Refining an antibody Fv against a saurian galectin

The starting design is an antibody Fv that sits across the β-strands of a galectin from Sauria. The sequence used may be just one domain of that protein.

Target: LSIFLSFFPYPILSCPIHLSYPIYCIIYLIIYQVTPFFQKFHINLKAGNNTAFHLNPRFDENTIVRNSNLNMRWGSEERHLPCGMPLLRGQPFTIWIQCEAHCFKVAVNGLHQFEYNHRIHNLLQINLLEVDGDITLANIQA

Starting design: VH: QVQLQQSGADLVRPGASVKLSCTASGFDFSFSFYHWVKQRPEQGLEWIGRIIPIRGTTKYAPKFQDKATLTADTSSNTAYLQLSSLTSEDTAVYYCGRGFFLESWGQGTTLTVSS VL: DIVMTQSQKLMSTSVGDRVSITCKASQIINELLAWYQQKPGQSPKPLIYLASYRHTGVPDRFTGSGSGTDFTLTINNVQSDDLADYFCLQNKNTPYTFGAGTKLELK

A model of the two together, with the target as the first chain:
């Protein structure tokens, strides 16, 4: 079941999407800006109150921050961009997140960018997708 | 620059099956959508379906669900369209396309089904 | 299925003119609409995606507009090289569907 969200010009409200099989889930997002003002947004893959994977592009810092919030505590941020910053203001982009046994793989505009090793043990508990920030979603496929 | 190279024209008899190919270069094959589109002069463009190669997951237009089978081989960067039980209605040009908005198109493969 | 209607099948124009080609969806498709150009014997060439964004290499005289159900491809300062068939595609819901096309020709 797919849920389609579009907000303009306000931040996207969290829209939970139930993930049936998180270990093999492909999440494909088409994201675009309607205005030049957005600074950052995030995509959260959640397991209950834990954020298993926080993917946080920050245009004001020209980076993509990756982290987890486990037991109400943020871990160490991962910021390395082996391929440079793939996201540009004013252009639509796509984000792929694929859950593998040992990591999440992330691609932007059809090109692999980085991996994020799992920090939680029970991947089956990851069943909620949240998207929030100053963006407009054109499509979500899960 | 993405290039999609399709297999050459084919002439086949009714009732046979055919497998058309589309080989991609220039981008990561696994992280995209690959579509197939049928074109006949009087019927216009018809979307057959798409495949996501990394999982082999497919969606089909209902009209083609019993006619077409989409597969992909990530080792050769090739998407395939198999058409079964061919009839004269299957005579057409078939295109492959890459990306959610079909941002790249192959050159087309002409299929002729004739007795 | 979402039906895409291009009500004008043939449009006659002159070099230098401004032409607007319309496409109407039978259901709301937000901005999930693309435009393609096709010349005889050639594969379709992408022009516009997400209703209004030009693909790389598409001249500025091509602009897309619209949202929801009503979409327009506008060609300013028509050139002889722009004489072709133009069609829209919705990709909000499967099956993805094309308009029947609008042929642009010289007067």

Residues are numbered sequentially along each chain, not by an antibody convention. Every structure and outcome here is computed, and none has been measured.

The heavy-chain loops cover a largely hydrophobic surface that includes target Tyr28, Ile30 and Trp96, and reach out to Tyr24. The light chain lies alongside, over target Tyr32, Pro92, Ala138 and Asn139. Each trial edits the best design so far, called the template.

Trial 1. The heavy-chain edits are F31L and F100L. Phe31, in CDR-H1, rests on target Trp96 and Ala107, and Phe100, in CDR-H3, on Tyr28 and Ile30. The model predicts severely impaired binding, with no reliable placement of the Fv. Leucine is hydrophobic but lacks a broad ring, which one or both sites may need.

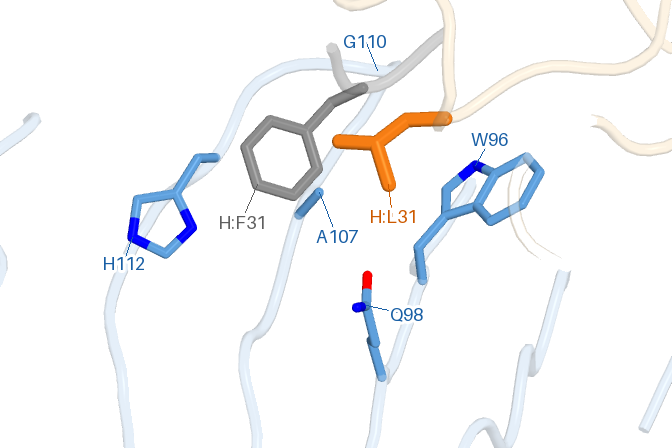
Heavy-chain F31L (old side chain gray, new orange) beside target Trp96, Ala107 and His112 (blue). The close-ups each come from a single predicted structure, whose polar contacts are dashed; some don't hold up in repeat predictions, and the text doesn't count them.

Trial 2. Heavy-chain S32D and I52T alter a serine that grazes target Trp96 and an isoleucine that packs against it. With these edits, the predicted result is an improvement in binding, and the variant becomes the template. Both new residues keep the old contacts, while heavy-chain Arg50 gains a hydrogen bond to target Gln141 and Phe100 packs against that glutamine. A small shift in seating may be responsible.

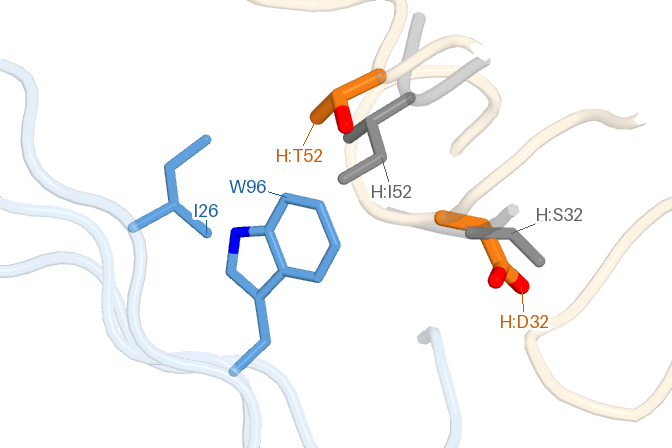
Heavy-chain I52T and S32D with target Ile26 and Trp96.

Trial 3. Heavy-chain D28E, D32S and F33L accompany light-chain Y53F. Asp28 touches target Leu111 and hydrogen-bonds to the His112 backbone, Asp32 grazes Trp96, Phe33 lies on Tyr28 and Trp96, and Tyr53 meets Pro92. The variant is predicted to be a worse binder than the template. Glu28 loses the hydrogen bond, Leu33 and heavy-chain Thr52 leave target Trp96, and the Gln141 contacts disappear. These losses apparently outweigh gains such as Phe53 reaching target Tyr32.

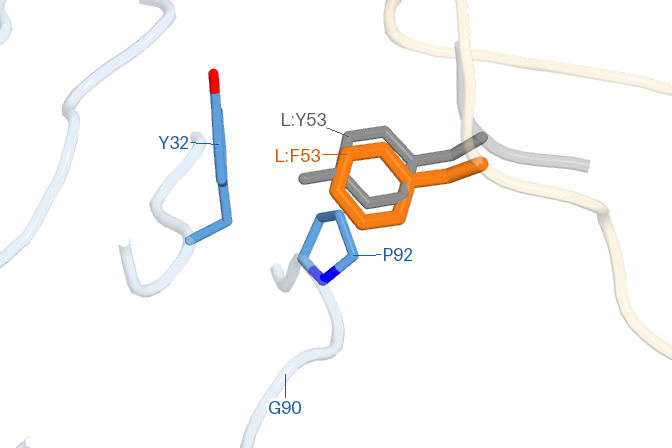
Light-chain Y53F with target Tyr32, Gly90 and Pro92.

Trial 4. Heavy-chain R55K is paired with light-chain L32F. Arg55, in CDR-H2, lies along target Tyr24, Ile26 and Gln98 and forms a salt bridge with Glu100; Leu32, in CDR-L1, touches Asn139. The computed call is much worse, and no dependable pose emerges. Lysine keeps the charge but lacks arginine's flat, multiply hydrogen-bonding tip, a possible cause that cannot be separated from the light-chain edit.

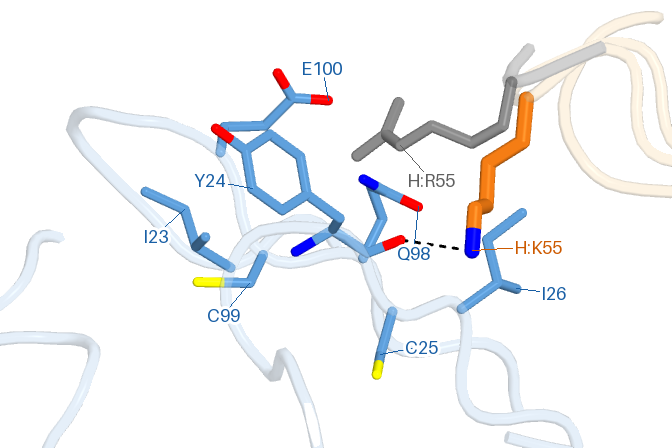
Heavy-chain R55K with target Tyr24, Ile26, Gln98 and Glu100.

Trial 5. Heavy-chain S30M and F31V replace a serine at the edge of target Trp96 and the ring lying on Trp96, Ala107 and His112. Predicted binding drops sharply, and the model cannot settle on a complex. Valine is probably too short to span that patch, although the bulkier methionine may contribute.

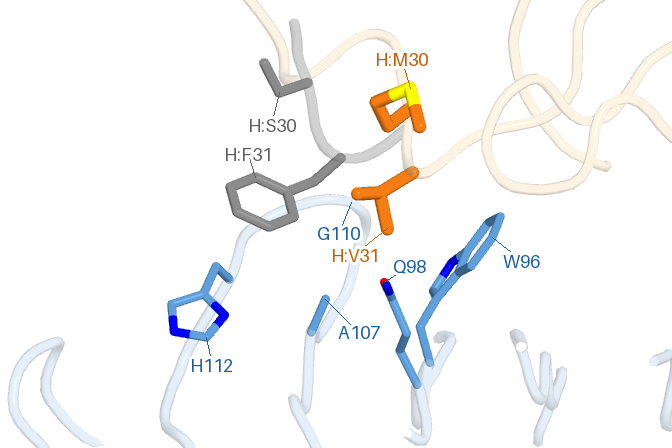
Heavy-chain F31V and S30M with target Trp96, Ala107 and His112.

Trial 6. The light-chain edits are Y49A and L50R. Framework Tyr49 rests on target Pro92, and Leu50, in CDR-L2, on Ile30, Tyr32 and Pro92. The model again predicts greatly impaired binding, without a trustworthy pose. Removing a ring and bringing a charge onto this nonpolar patch could each be costly.

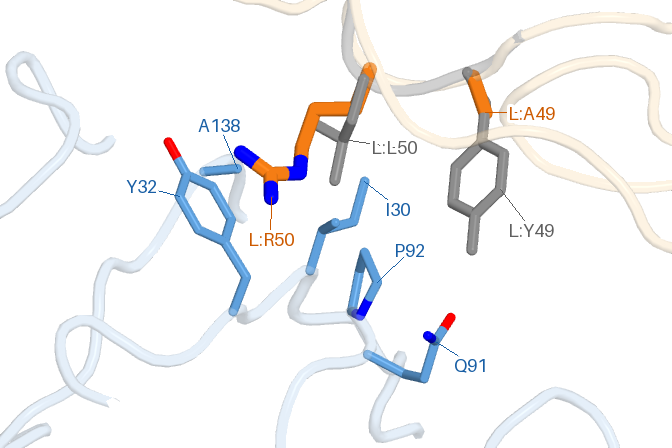
Light-chain L50R and Y49A, superimposed on the template's pose, with target Ile30, Tyr32 and Pro92.

Trial 7. Heavy-chain S30D joins light-chain E31I. Ser30 only brushes target Trp96, as Glu31 does Tyr32. The expected result is stronger binding, and both edits are carried forward. Ile31 packs against target Phe7 and Tyr32, though light-chain Leu50 gives up the latter, and Asp30 stays peripheral. A hydrophobic side chain plausibly suits those rings better than a carboxylate, but the pair is not separated.

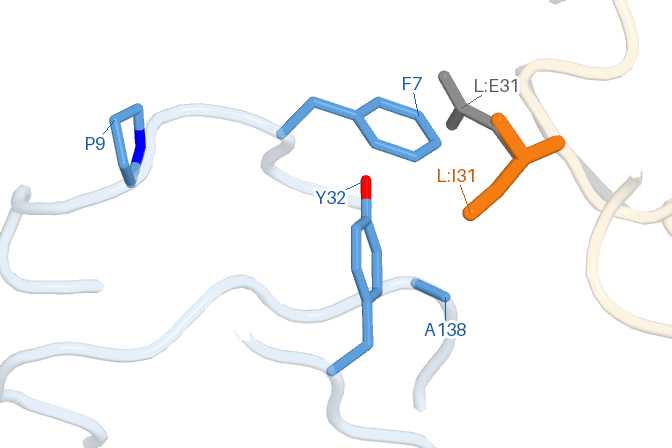
Light-chain E31I with target Phe7 and Tyr32.

Trial 8. The heavy chain takes T52I, I54V, F100Y and L102I. Thr52 touches target Trp96, Ile54 touches Gln98, and Phe100 covers Tyr28, Ile30 and Gln141; Leu102 has no stable contact. The variant is predicted to bind better than the template and replaces it. Tyr100 keeps the packing on target Tyr28 and Ile30 and adds a hydrogen bond to Asn139. Heavy-chain Phe101 reaches target Thr94 and Arg55 bonds to the Cys99 backbone, while Arg50 loses its bond to Gln141. The new hydroxyl is an attractive explanation, but the credit belongs to all four edits jointly.

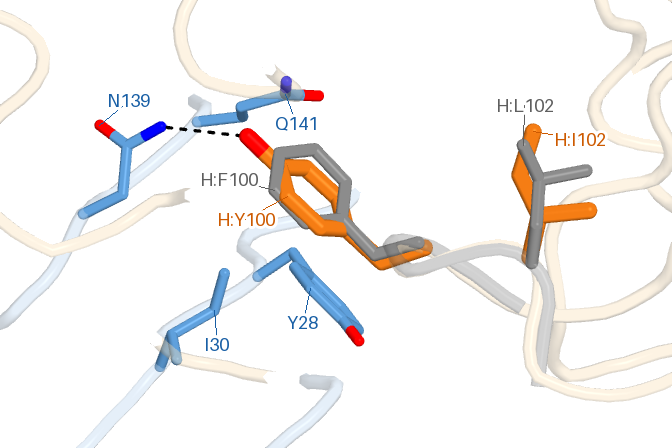
Heavy-chain F100Y and L102I with target Tyr28, Ile30, Asn139 and Gln141.

Trial 9. Heavy-chain R55Y comes with light-chain Y53I. Arg55 hydrogen-bonds to the backbone of target Tyr24 and Cys99, pairs with Glu100 and packs on nearby side chains; Tyr53 rests on Pro92. The computed call is far worse, with no credible docking. Tyrosine cannot reproduce the arginine's charged network, and losing the ring on target Pro92 may add to the cost.

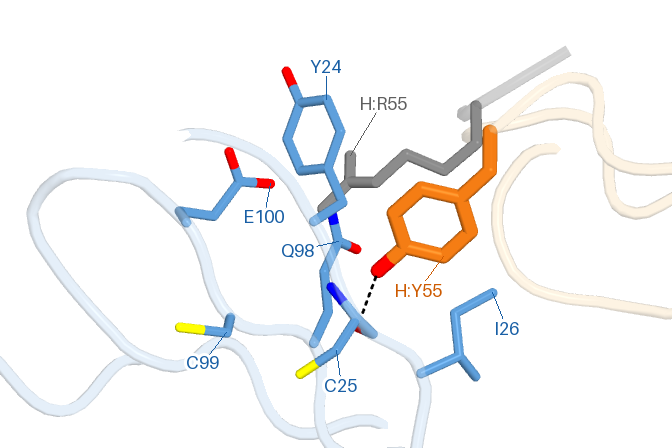
Heavy-chain R55Y with target Tyr24, Cys99 and Glu100.

Trial 10. The edits are heavy-chain D28N and light-chain L32G. Asp28 contacts target Leu111 and the His112 backbone, while Leu32 packs against Ala138 and Asn139. Modelled binding falls steeply, leaving the pose uncertain. Glycine removes the packing side chain and may loosen CDR-L1, but the lost charge could also matter.

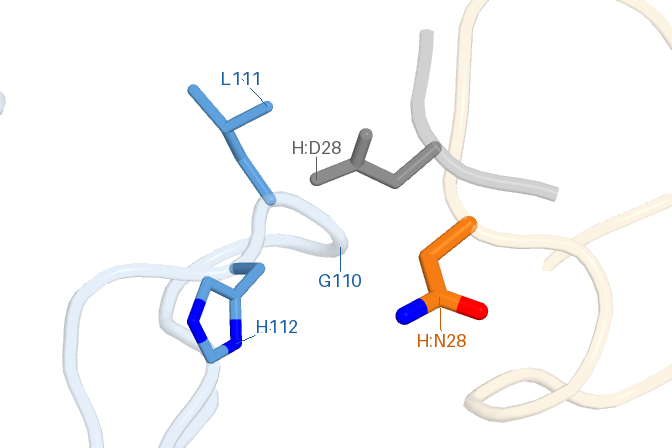
Heavy-chain D28N with target Gly110, Leu111 and His112.

Trial 11. Heavy-chain D28N, at the His112 backbone contact on the target, is now combined with heavy-chain R50K, where the arginine just reaches target Gln141. The model predicts heavily impaired binding. Yet Asn28 hydrogen-bonds to the backbone of target Gly110 and His112, and Lys50 still grazes Gln141. Heavy-chain Phe101 loses target Thr94, but the contacts do not explain so large a decline.

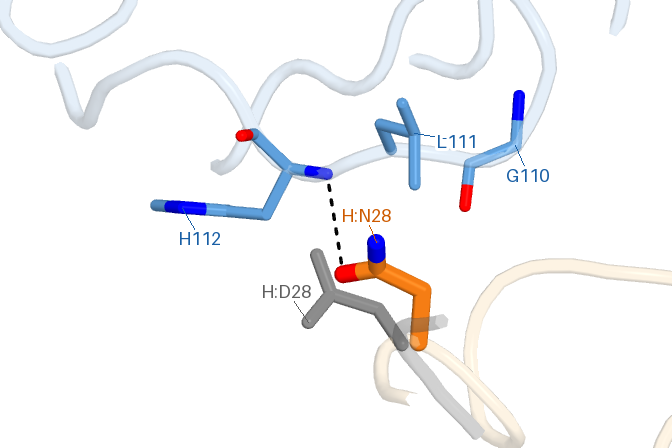
Heavy-chain D28N beside target Gly110, Leu111 and His112.

Trial 12. Heavy-chain D32S and R98K alter two marginal residues: Asp32 skims target Trp96 and Gly110, and Arg98 skims Gly110. The predicted result is an improvement in binding, making this variant the template. Ser32 still brushes target Trp96, and Lys98 makes no lasting contact. No new interaction accounts for the gain, which may arise from loop shape.

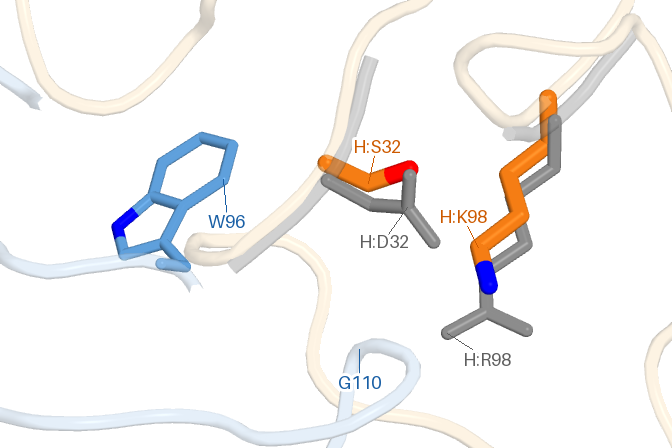
Heavy-chain D32S and R98K with target Trp96 and Gly110.

Trial 13. Heavy-chain R50K and Y100F accompany light-chain L32F and L50S. Arg50 grazes target Gln141, Tyr100 lies on Tyr28 and Ile30 and bonds to Asn139, Leu32 meets Ala138 and Asn139, and Leu50 covers Ile30 and Pro92. The variant is predicted to be a far worse binder than the template. Phe32 adds target Phe4, and Ser50 trades its nonpolar partners for Tyr32. Target Asn139 loses hydrogen bonds from both heavy-chain residue 100 and the backbone of light-chain Lys92. The lost bonds and packing probably outweigh the additions.

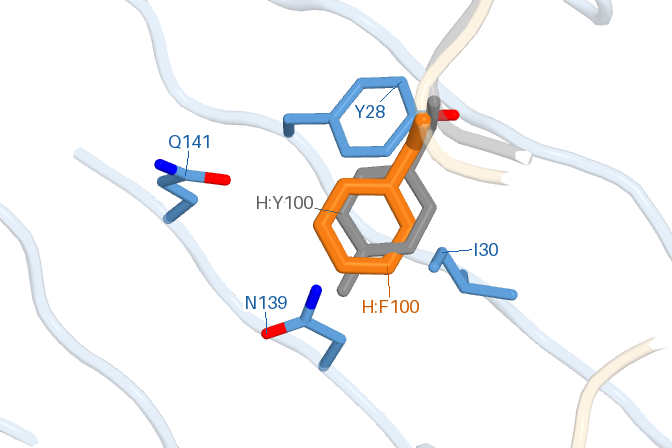
Heavy-chain Y100F with target Tyr28, Ile30 and Asn139.

Trial 14. The heavy chain takes F31D, S32P, F33L and F101V. Phe31 covers target Trp96, Lys105, Ala107 and His112; Ser32 grazes Trp96; Phe33 spans Tyr28 and Trp96; and Phe101 meets Ile30 and Thr94. The computed call is much worse, and no convincing complex forms. Losing three rings likely strips the hydrophobic center, and proline may distort CDR-H1.

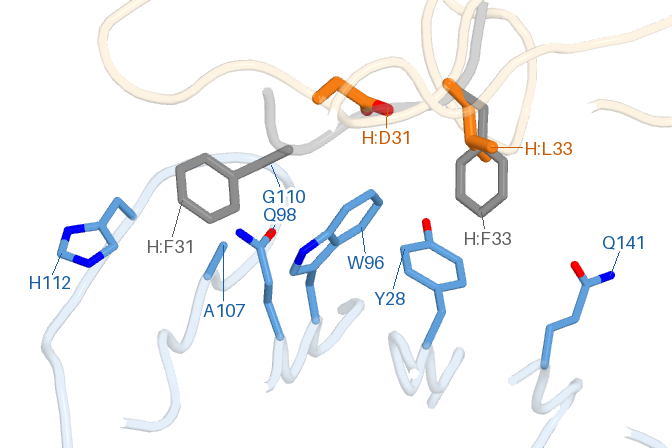
Heavy-chain F31D and F33L, superimposed on the template's pose, with target Tyr28, Trp96 and Ala107.

Trial 15. Heavy-chain D28E, R50T and R55P come with light-chain K92L. Asp28 bonds to the target His112 backbone, Arg50 skims Gln141, Arg55 links Tyr24, Ile26, Cys99 and Glu100, and the Lys92 backbone bonds to Asn139. Predicted binding drops a long way. Glu28 keeps its bond, but Pro55 retains only packing on target Tyr24, and Leu92 exchanges the Asn139 bond for contact with Ser6. Thr50 and heavy-chain Val54 also lose touch with the target. The missing Arg55 network is a likely contributor.

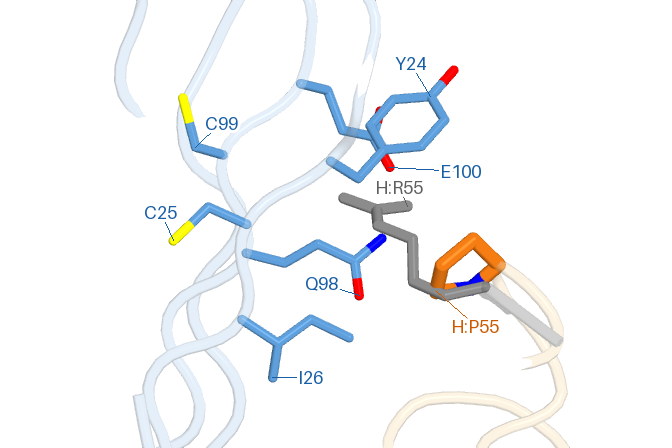
Heavy-chain R55P with target Tyr24, Ile26, Cys99 and Glu100.

Trial 16. Heavy-chain T57F is paired with light-chain L32Y. Thr57 brushes target Ile23, and Leu32 packs against Ala138 and Asn139. The model predicts impaired binding. Phe57 remains marginal, while Tyr32 adds packing on target Phe7 and hydrogen bonds to the Ala138 and Asn139 backbone. Light-chain Lys92, however, loses its bond to target Asn139, so the larger ring may displace a useful interaction.

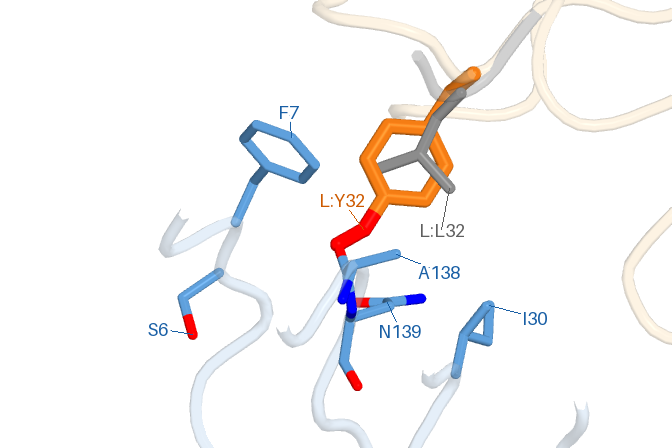
Light-chain L32Y with target Phe7, Ala138 and Asn139.

The best design overall comes from trial 12. It has a confidently modelled interface and is predicted to bind far better than the start. It carries heavy-chain S30D, I54V, R98K, F100Y and L102I and light-chain E31I; heavy-chain positions 32 and 52 have returned to their original residues.

Final design: VH: QVQLQQSGADLVRPGASVKLSCTASGFDFDFSFYHWVKQRPEQGLEWIGRIIPVRGTTKYAPKFQDKATLTADTSSNTAYLQLSSLTSEDTAVYYCGKGYFIESWGQGTTLTVSS VL: DIVMTQSQKLMSTSVGDRVSITCKASQIINILLAWYQQKPGQSPKPLIYLASYRHTGVPDRFTGSGSGTDFTLTINNVQSDDLADYFCLQNKNTPYTFGAGTKLELK

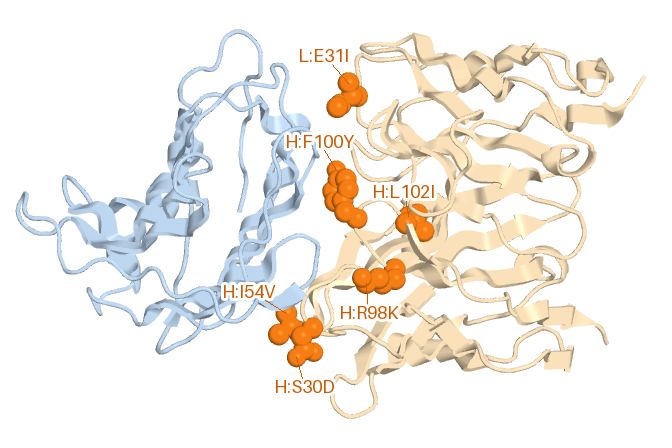
The final complex, with the target pale blue, the binder pale orange and side chains that differ from the start as orange spheres.

Because edits always come in groups, the preferences at single positions are inferences. The predictions favor an aromatic center on the heavy chain: Phe31 and Phe33 around target Trp96, and Tyr100 and Phe101 over Tyr28, Ile30 and Thr94, with the hydroxyl reaching Asn139. At the edges, they favor heavy-chain Arg55 for target Glu100 and the nearby backbone, and Asp28 for the His112 backbone. On the light chain, they favor hydrophobic Ile31 against target Tyr32, medium-sized Leu32 against Ala138 and Asn139, and Tyr49, Leu50 and Tyr53 around Pro92, with the Lys92 backbone bond to Asn139 preserved.

The predictions argue against shrinking the central rings, putting charged or small polar residues on the nonpolar patches, and replacing heavy-chain Arg55 or Arg50, even with lysine. They also disfavor both glycine and aromatic rings at light-chain position 32, where extra contacts do not bring better modelled binding.